# Mutational analysis of a minibinder against an MqsR family toxin

The target was a type II toxin-antitoxin system MqsR family toxin from Desulfonatronovibrionaceae.

Target sequence: MAKWKPHYDLKKSKSLIDSDKYIIVKSAKTTAFKLNFNEQRIKDVLLNIKPSDFSKSEEDWQIKGHWQDAYKTCYDGHRLYVKWKITENKEEHLLVLSFKEDQGGEI

Starting binder sequence: QSPPEQYALLGPADLIFADREGDEDAANDWAEYAASNGRKRHIRRLFKLLDDPRVDRRAAALLKRIIRRVLQ

All structures and binding outcomes described here were predicted computationally, and none was measured experimentally.

## Trial 1: G22→N and D23→F

Two neighbouring loop residues of the binder were mutated. G22 had only grazed target S27, whereas D23 lay against target V25 and K26 and hydrogen-bonded to the K26 backbone. The variant ranked lower than the starting design and was set aside. It could not be placed reliably on the target. Phenylalanine has no side-chain group to make that hydrogen bond, but losing the flexible glycine may also have mattered.

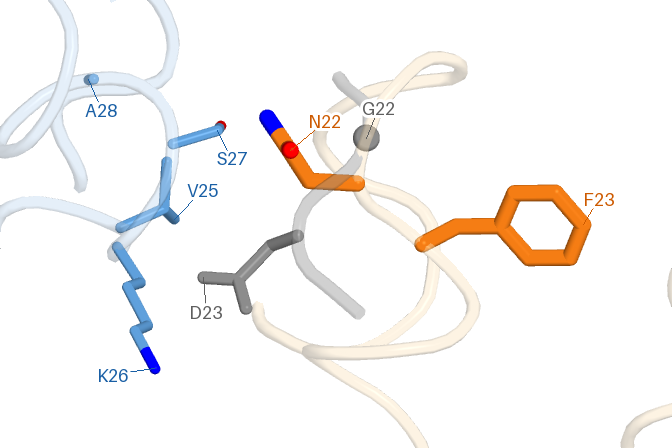
G22→N and D23→F laid onto the earlier pose, with old side chains gray, new ones orange, and target V25, K26, S27 and A28 blue. These views use one predicted model apiece and draw its polar contacts as dashes; the description keeps to bonds found in a majority of the models.

## Trial 2: R54→H

Histidine replaced the binder's loop residue R54, which rested against target K64 despite their shared positive charge. Computed binding was essentially unchanged, and arginine was retained. H54 instead lay against target Q62 and formed a backbone hydrogen bond with it. Trading a like-charge contact for this one brought no clear benefit, suggesting that the repulsion had cost little.

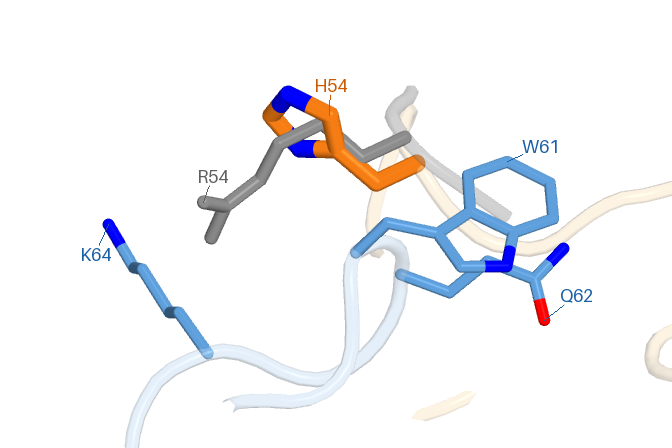
R54→H beside target W61, Q62 and K64.

## Trial 3: F17→Q and D25→P

Binder F17, in helix 2, became glutamine, and D25, in helix 3, became proline. F17 had nestled among target D60, I63, H66, Q68, K85 and L97, while D25 formed a salt bridge with target K26. The pair came out behind in the prediction, with no dependable binding pose. Exchanging a well-packed aromatic ring for a polar amide was a plausible cause, although its effect could not be separated from that of the proline.

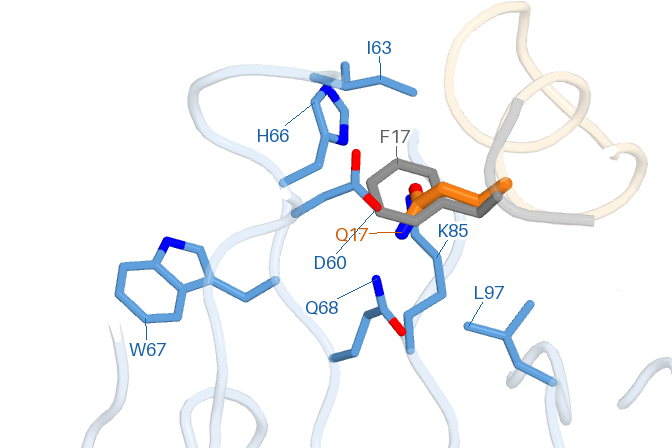
F17→Q among target D60, I63, H66, Q68, K85 and L97.

## Trial 4: A13→H and F17→W

Two side chains of binder helix 2 were enlarged. Histidine replaced A13, which lightly brushed target I63, H66 and E88, and tryptophan replaced F17 in its site around target I63, H66 and L97. The result was a poorer predicted binder whose contacts remained uncertain. The positions lie one helical turn apart, so either larger ring, or both, may have crowded the same part of the target.

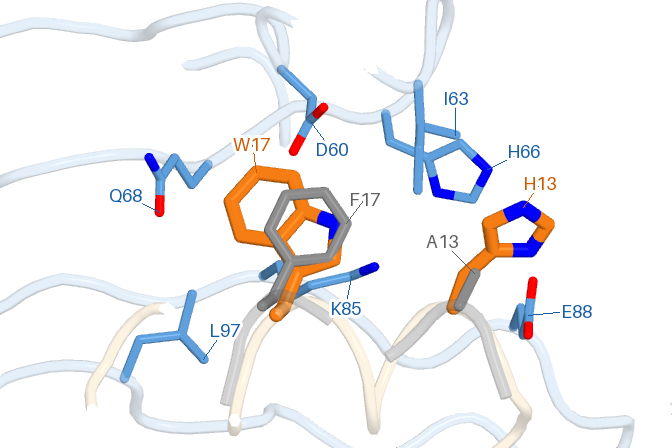
A13→H and F17→W with target D60, I63, H66, K85, E88 and L97.

## Trial 5: D25→S and D56→S

Serine replaced both binder D25, the salt-bridge partner of target K26, and binder D56, a loop residue hydrogen-bonded to target Q62. The variant ranked about level with the best design so far and was not adopted. S25 made only glancing contact with K26, and S56 still touched Q62 without the hydrogen bond. Neither polar interaction therefore appeared essential in this design.

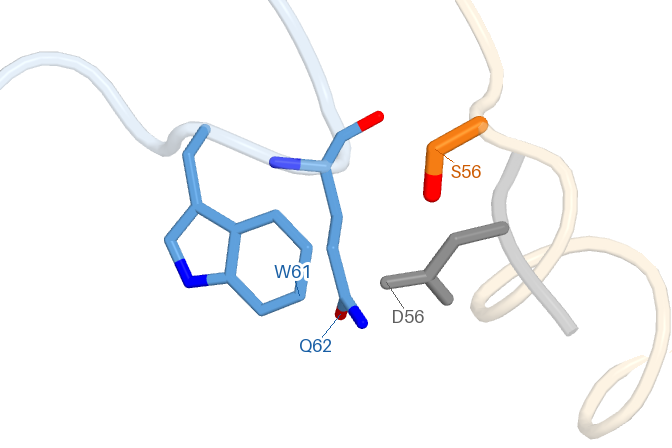
D56→S next to target W61 and Q62.

## Trial 6: D14→E

Binder D14, in helix 2, was lengthened to glutamate. The aspartate had formed a salt bridge with target K85, touched T87 and hydrogen-bonded to the backbone of E88, close to that residue's own negative charge. Computed binding went down, and no trustworthy arrangement of the complex emerged. Because the charge was preserved, the result suggested that the carboxylate needed the shorter reach of aspartate to meet its partners.

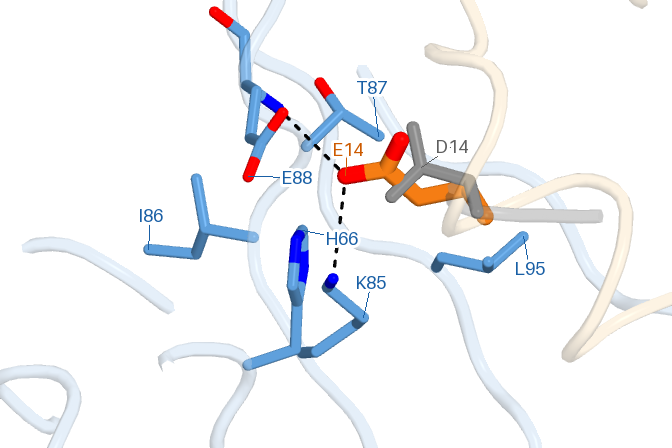
D14→E near target H66, K85, T87 and E88.

## Trial 7: D14→Q

The same binder aspartate, linking target K85 and the E88 backbone, was changed to glutamine. This variant was expected to be a weaker binder, and its position on the target was unresolved. A neutral amide would ease any repulsion from E88, but it would also give up the salt bridge and add length, which probably outweighed that relief.

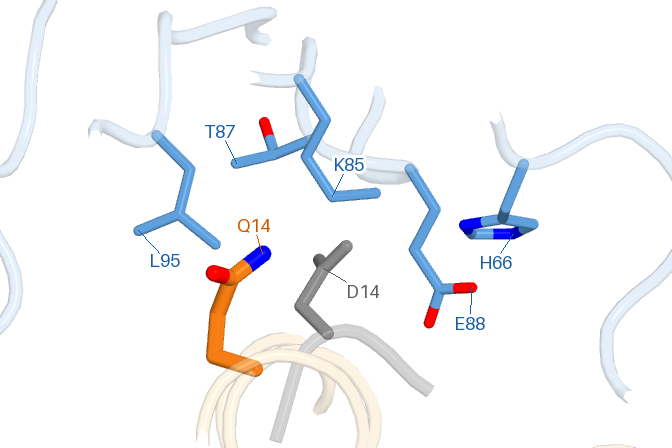
D14→Q superimposed on the earlier pose, with target K85, T87 and E88.

## Trial 8: Q6→F and A13→G

Phenylalanine replaced binder Q6, which leaned on target I23 from helix 1, and glycine replaced binder A13, at the fringe of target I63, H66 and E88. The design ranked lower. Without a reliable pose, it was unclear whether the new ring reached I23. Glycine may have loosened helix 2, or the phenylalanine may have fitted poorly; neither was tested alone.

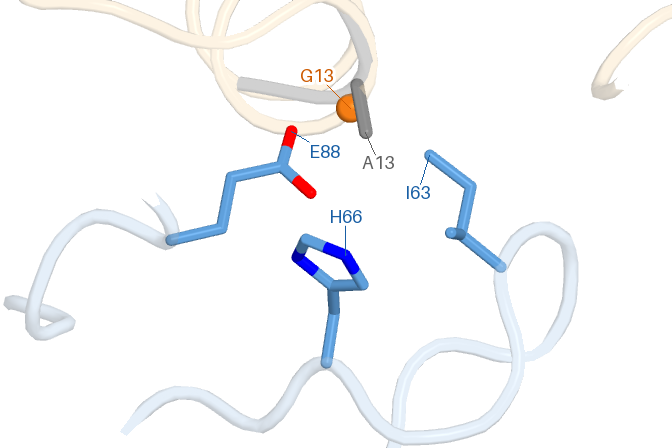
A13→G facing target I63, H66 and E88.

## Trial 9: D56→R

The charge of binder D56, which touched and hydrogen-bonded to target Q62, was reversed with arginine. The mutation came out behind in the prediction, leaving the binding mode undefined. Since serine had been tolerated here in trial 5, the lost hydrogen bond seemed an insufficient explanation. Added bulk, or another positive charge near binder R54 and target K64, was more likely responsible.

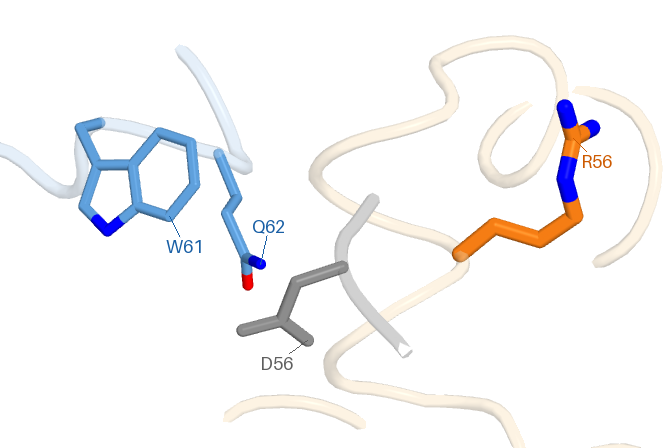
D56→R overlaid on the earlier pose beside target W61 and Q62.

## Trial 10: D14→Y

Tyrosine was introduced at binder position 14, where aspartate had engaged target K85, T87 and E88. It gave a poorer predicted binder, for which no contacts could be assigned with confidence. Glutamate, glutamine and tyrosine are all larger than aspartate, and their shared outcome pointed to a site suited to a short, acidic side chain.

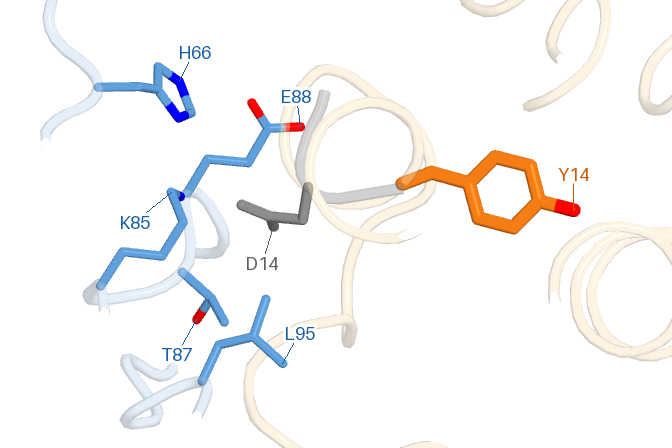
D14→Y placed on the earlier pose, with target H66, K85, T87, E88 and L95.

## Trial 11: G22→S

Binder G22, in marginal contact with target S27, was mutated alone to serine. Computed binding fell and the pose became uncertain, so the starting sequence remained the best design so far. So faint a contact did not explain the loss. Glycine may have allowed a backbone turn that other residues adopt less readily, which would also fit the asparagine variant of trial 1.

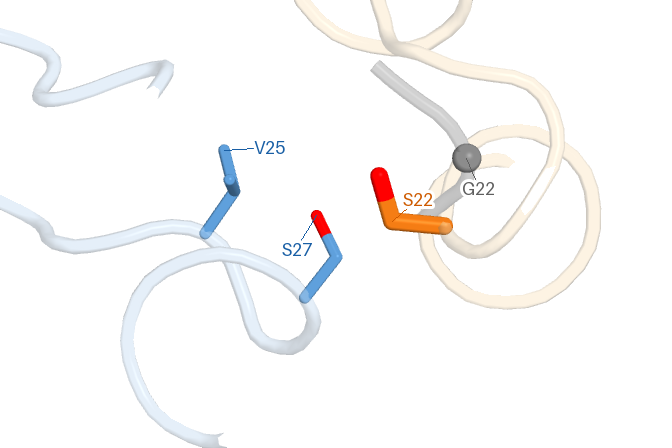
G22→S mapped onto the earlier pose near target V25 and S27.

## Trial 12: L9→P and D29→E

Proline replaced binder L9, a loop residue that lay against target I23 and H93 and made a backbone hydrogen bond to N89. Glutamate replaced binder D29, in helix 3, which had no persistent target contact. The variant came out far ahead in the prediction, and both mutations were carried forward.

P9 preserved the leucine's contacts, while E29 still made no consistent contact. Binder L10 gained a backbone hydrogen bond to target N89, and binder Q6 lost its contact with I23. Proline restricts backbone rotation and may have held the loop in a shape suited to N89, although a contribution from E29 could not be excluded.

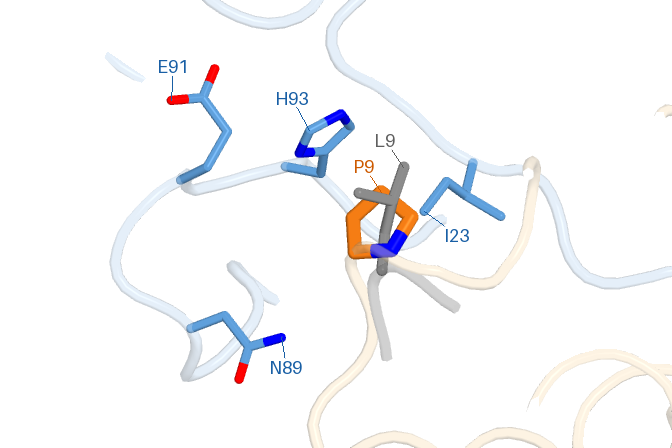
L9→P with target I23, N89, E91 and H93.

## Trial 13: L10→T and V55→N

In the binder's loops, L10 became threonine and V55 became asparagine. L10 had covered target I23 and L95 alongside its backbone bond to N89, whereas V55 only skimmed target Q62. The variant ranked far lower than the best design so far and had no convincing pose. The shorter, more polar threonine probably covered the hydrophobic patch less well, but V55→N might also have disturbed the binder.

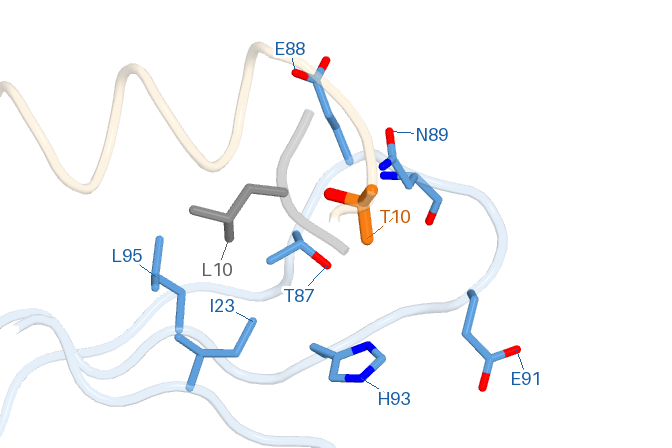
L10→T laid onto the earlier pose among target I23, N89, H93 and L95.

## Trial 14: P4→V

Valine replaced binder P4, a helix 1 residue with no lasting contact with the target. Computed binding went up, and the mutation joined L9→P and D29→E in the best design so far. V4 made no regular contact either, so the interface did not explain the gain. Removing a proline may have changed how the start of the helix folded.

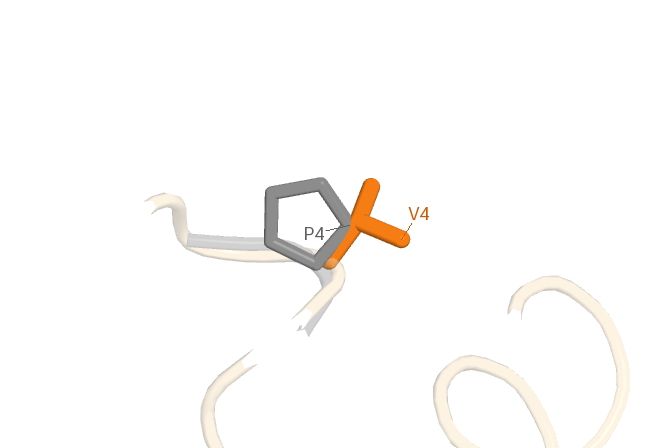
P4→V, with no target residue near enough to be drawn.

## Trial 15: R20→L

Binder R20, in helix 2, had formed a salt bridge with target D60 and a hydrogen bond with Q62, and was mutated to leucine. The design was expected to be a much weaker binder, and its placement was unreliable. Leucine's short, nonpolar side chain can supply neither interaction, suggesting that this polar anchor on the target loop was important.

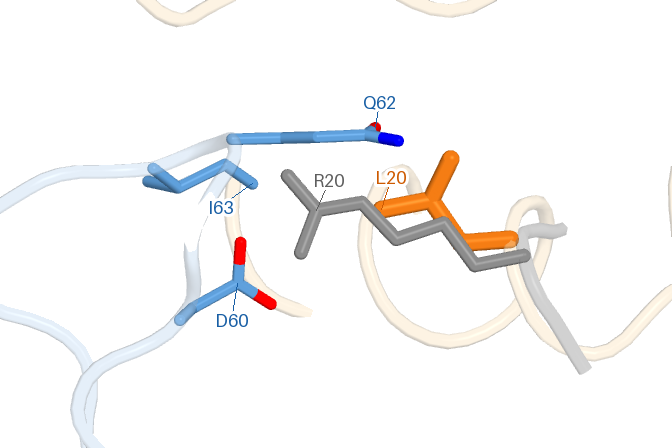
R20→L opposite target D60, Q62 and I63.

## Trial 16: F17→W

Tryptophan was now tested alone in place of binder F17, which was surrounded by target D60, I63, H66, Q68, K85 and L97. Computed binding dropped sharply. W17 still reached D60, Q68, K85 and L97 but lost I63 and H66. Elsewhere, binder A13 came against target I63, and binder E21 lost contact with target V25. The larger ring apparently could not seat itself as phenylalanine had, so shape seemed to matter beyond aromatic character.

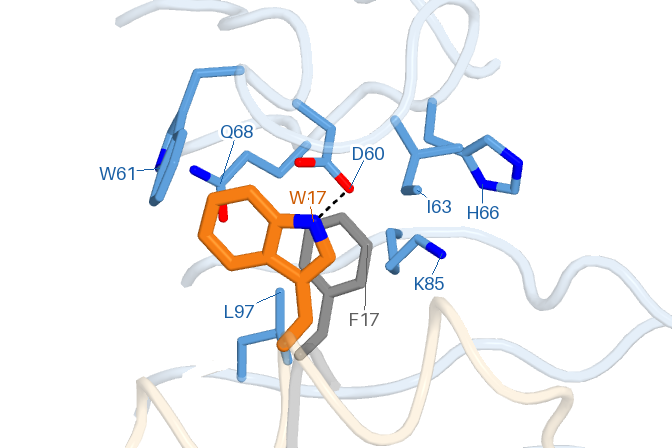
F17→W amid target D60, I63, H66, Q68, K85 and L97.

## Trial 17: P12→A and R20→Y

In binder helix 2, alanine replaced P12, which scarcely reached target E88, and tyrosine replaced R20, the partner of target D60 and Q62. The variant came out far behind in the prediction and yielded no credible pose. Like leucine, tyrosine lacks the positive charge needed to pair with D60. That loss was a likely cause, although the effect of P12→A was not isolated.

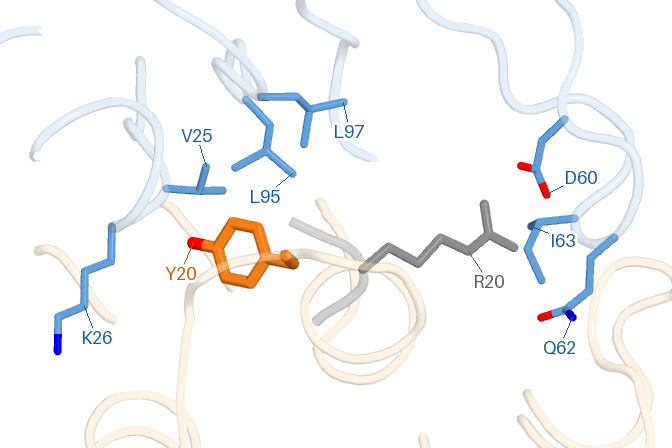
R20→Y superimposed on the earlier pose, with target V25, D60, Q62, I63 and L97.

## The final design and what the predictions favoured

The best design overall came from trial 14. It carried P4→V, L9→P and D29→E, had a confidently modelled interface, and was a far better predicted binder than the starting design.

Final binder sequence: QSPVEQYAPLGPADLIFADREGDEDAANEWAEYAASNGRKRHIRRLFKLLDDPRVDRRAAALLKRIIRRVLQ

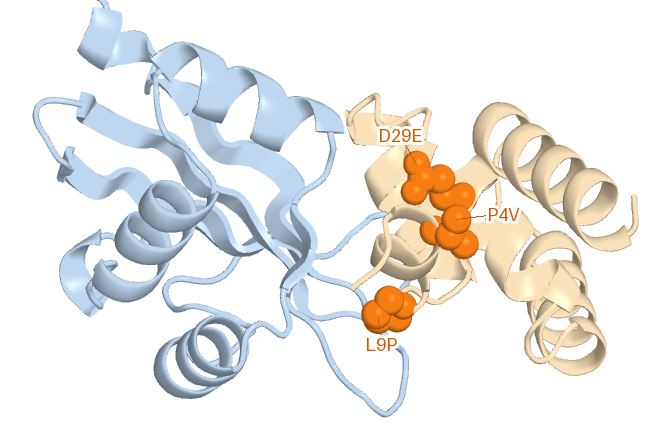
The final complex, with the target pale blue, the binder pale orange and the mutated side chains as orange spheres.

The predictions favoured an interface centred on binder helix 2: a short acid at position 14 for target K85 and the E88 backbone, phenylalanine at 17 for the site around I63, H66 and L97, and arginine at 20 for D60 and Q62. In the preceding loop, the preferred design placed proline at 9 against target I23 and H93 and hydrophobic leucine at 10 against I23 and L95, both with backbone hydrogen bonds to N89, although these positions were only tested in double mutants. Binder D23 met the target K26 backbone, while binder E21 and R45, neither of them mutated, formed salt bridges with target K83 and E88, respectively. Away from the interface, valine was preferred to proline at 4.

The predictions argued against larger side chains at binder position 14, tryptophan at 17, uncharged residues at 20, replacement of G22 and arginine at 56. Histidine at 54 and paired serines at 25 and 56 were tolerated without gain. Overall, they favoured preserving the close fit of size and charge along helix 2 while seeking improvement in the segments that support it.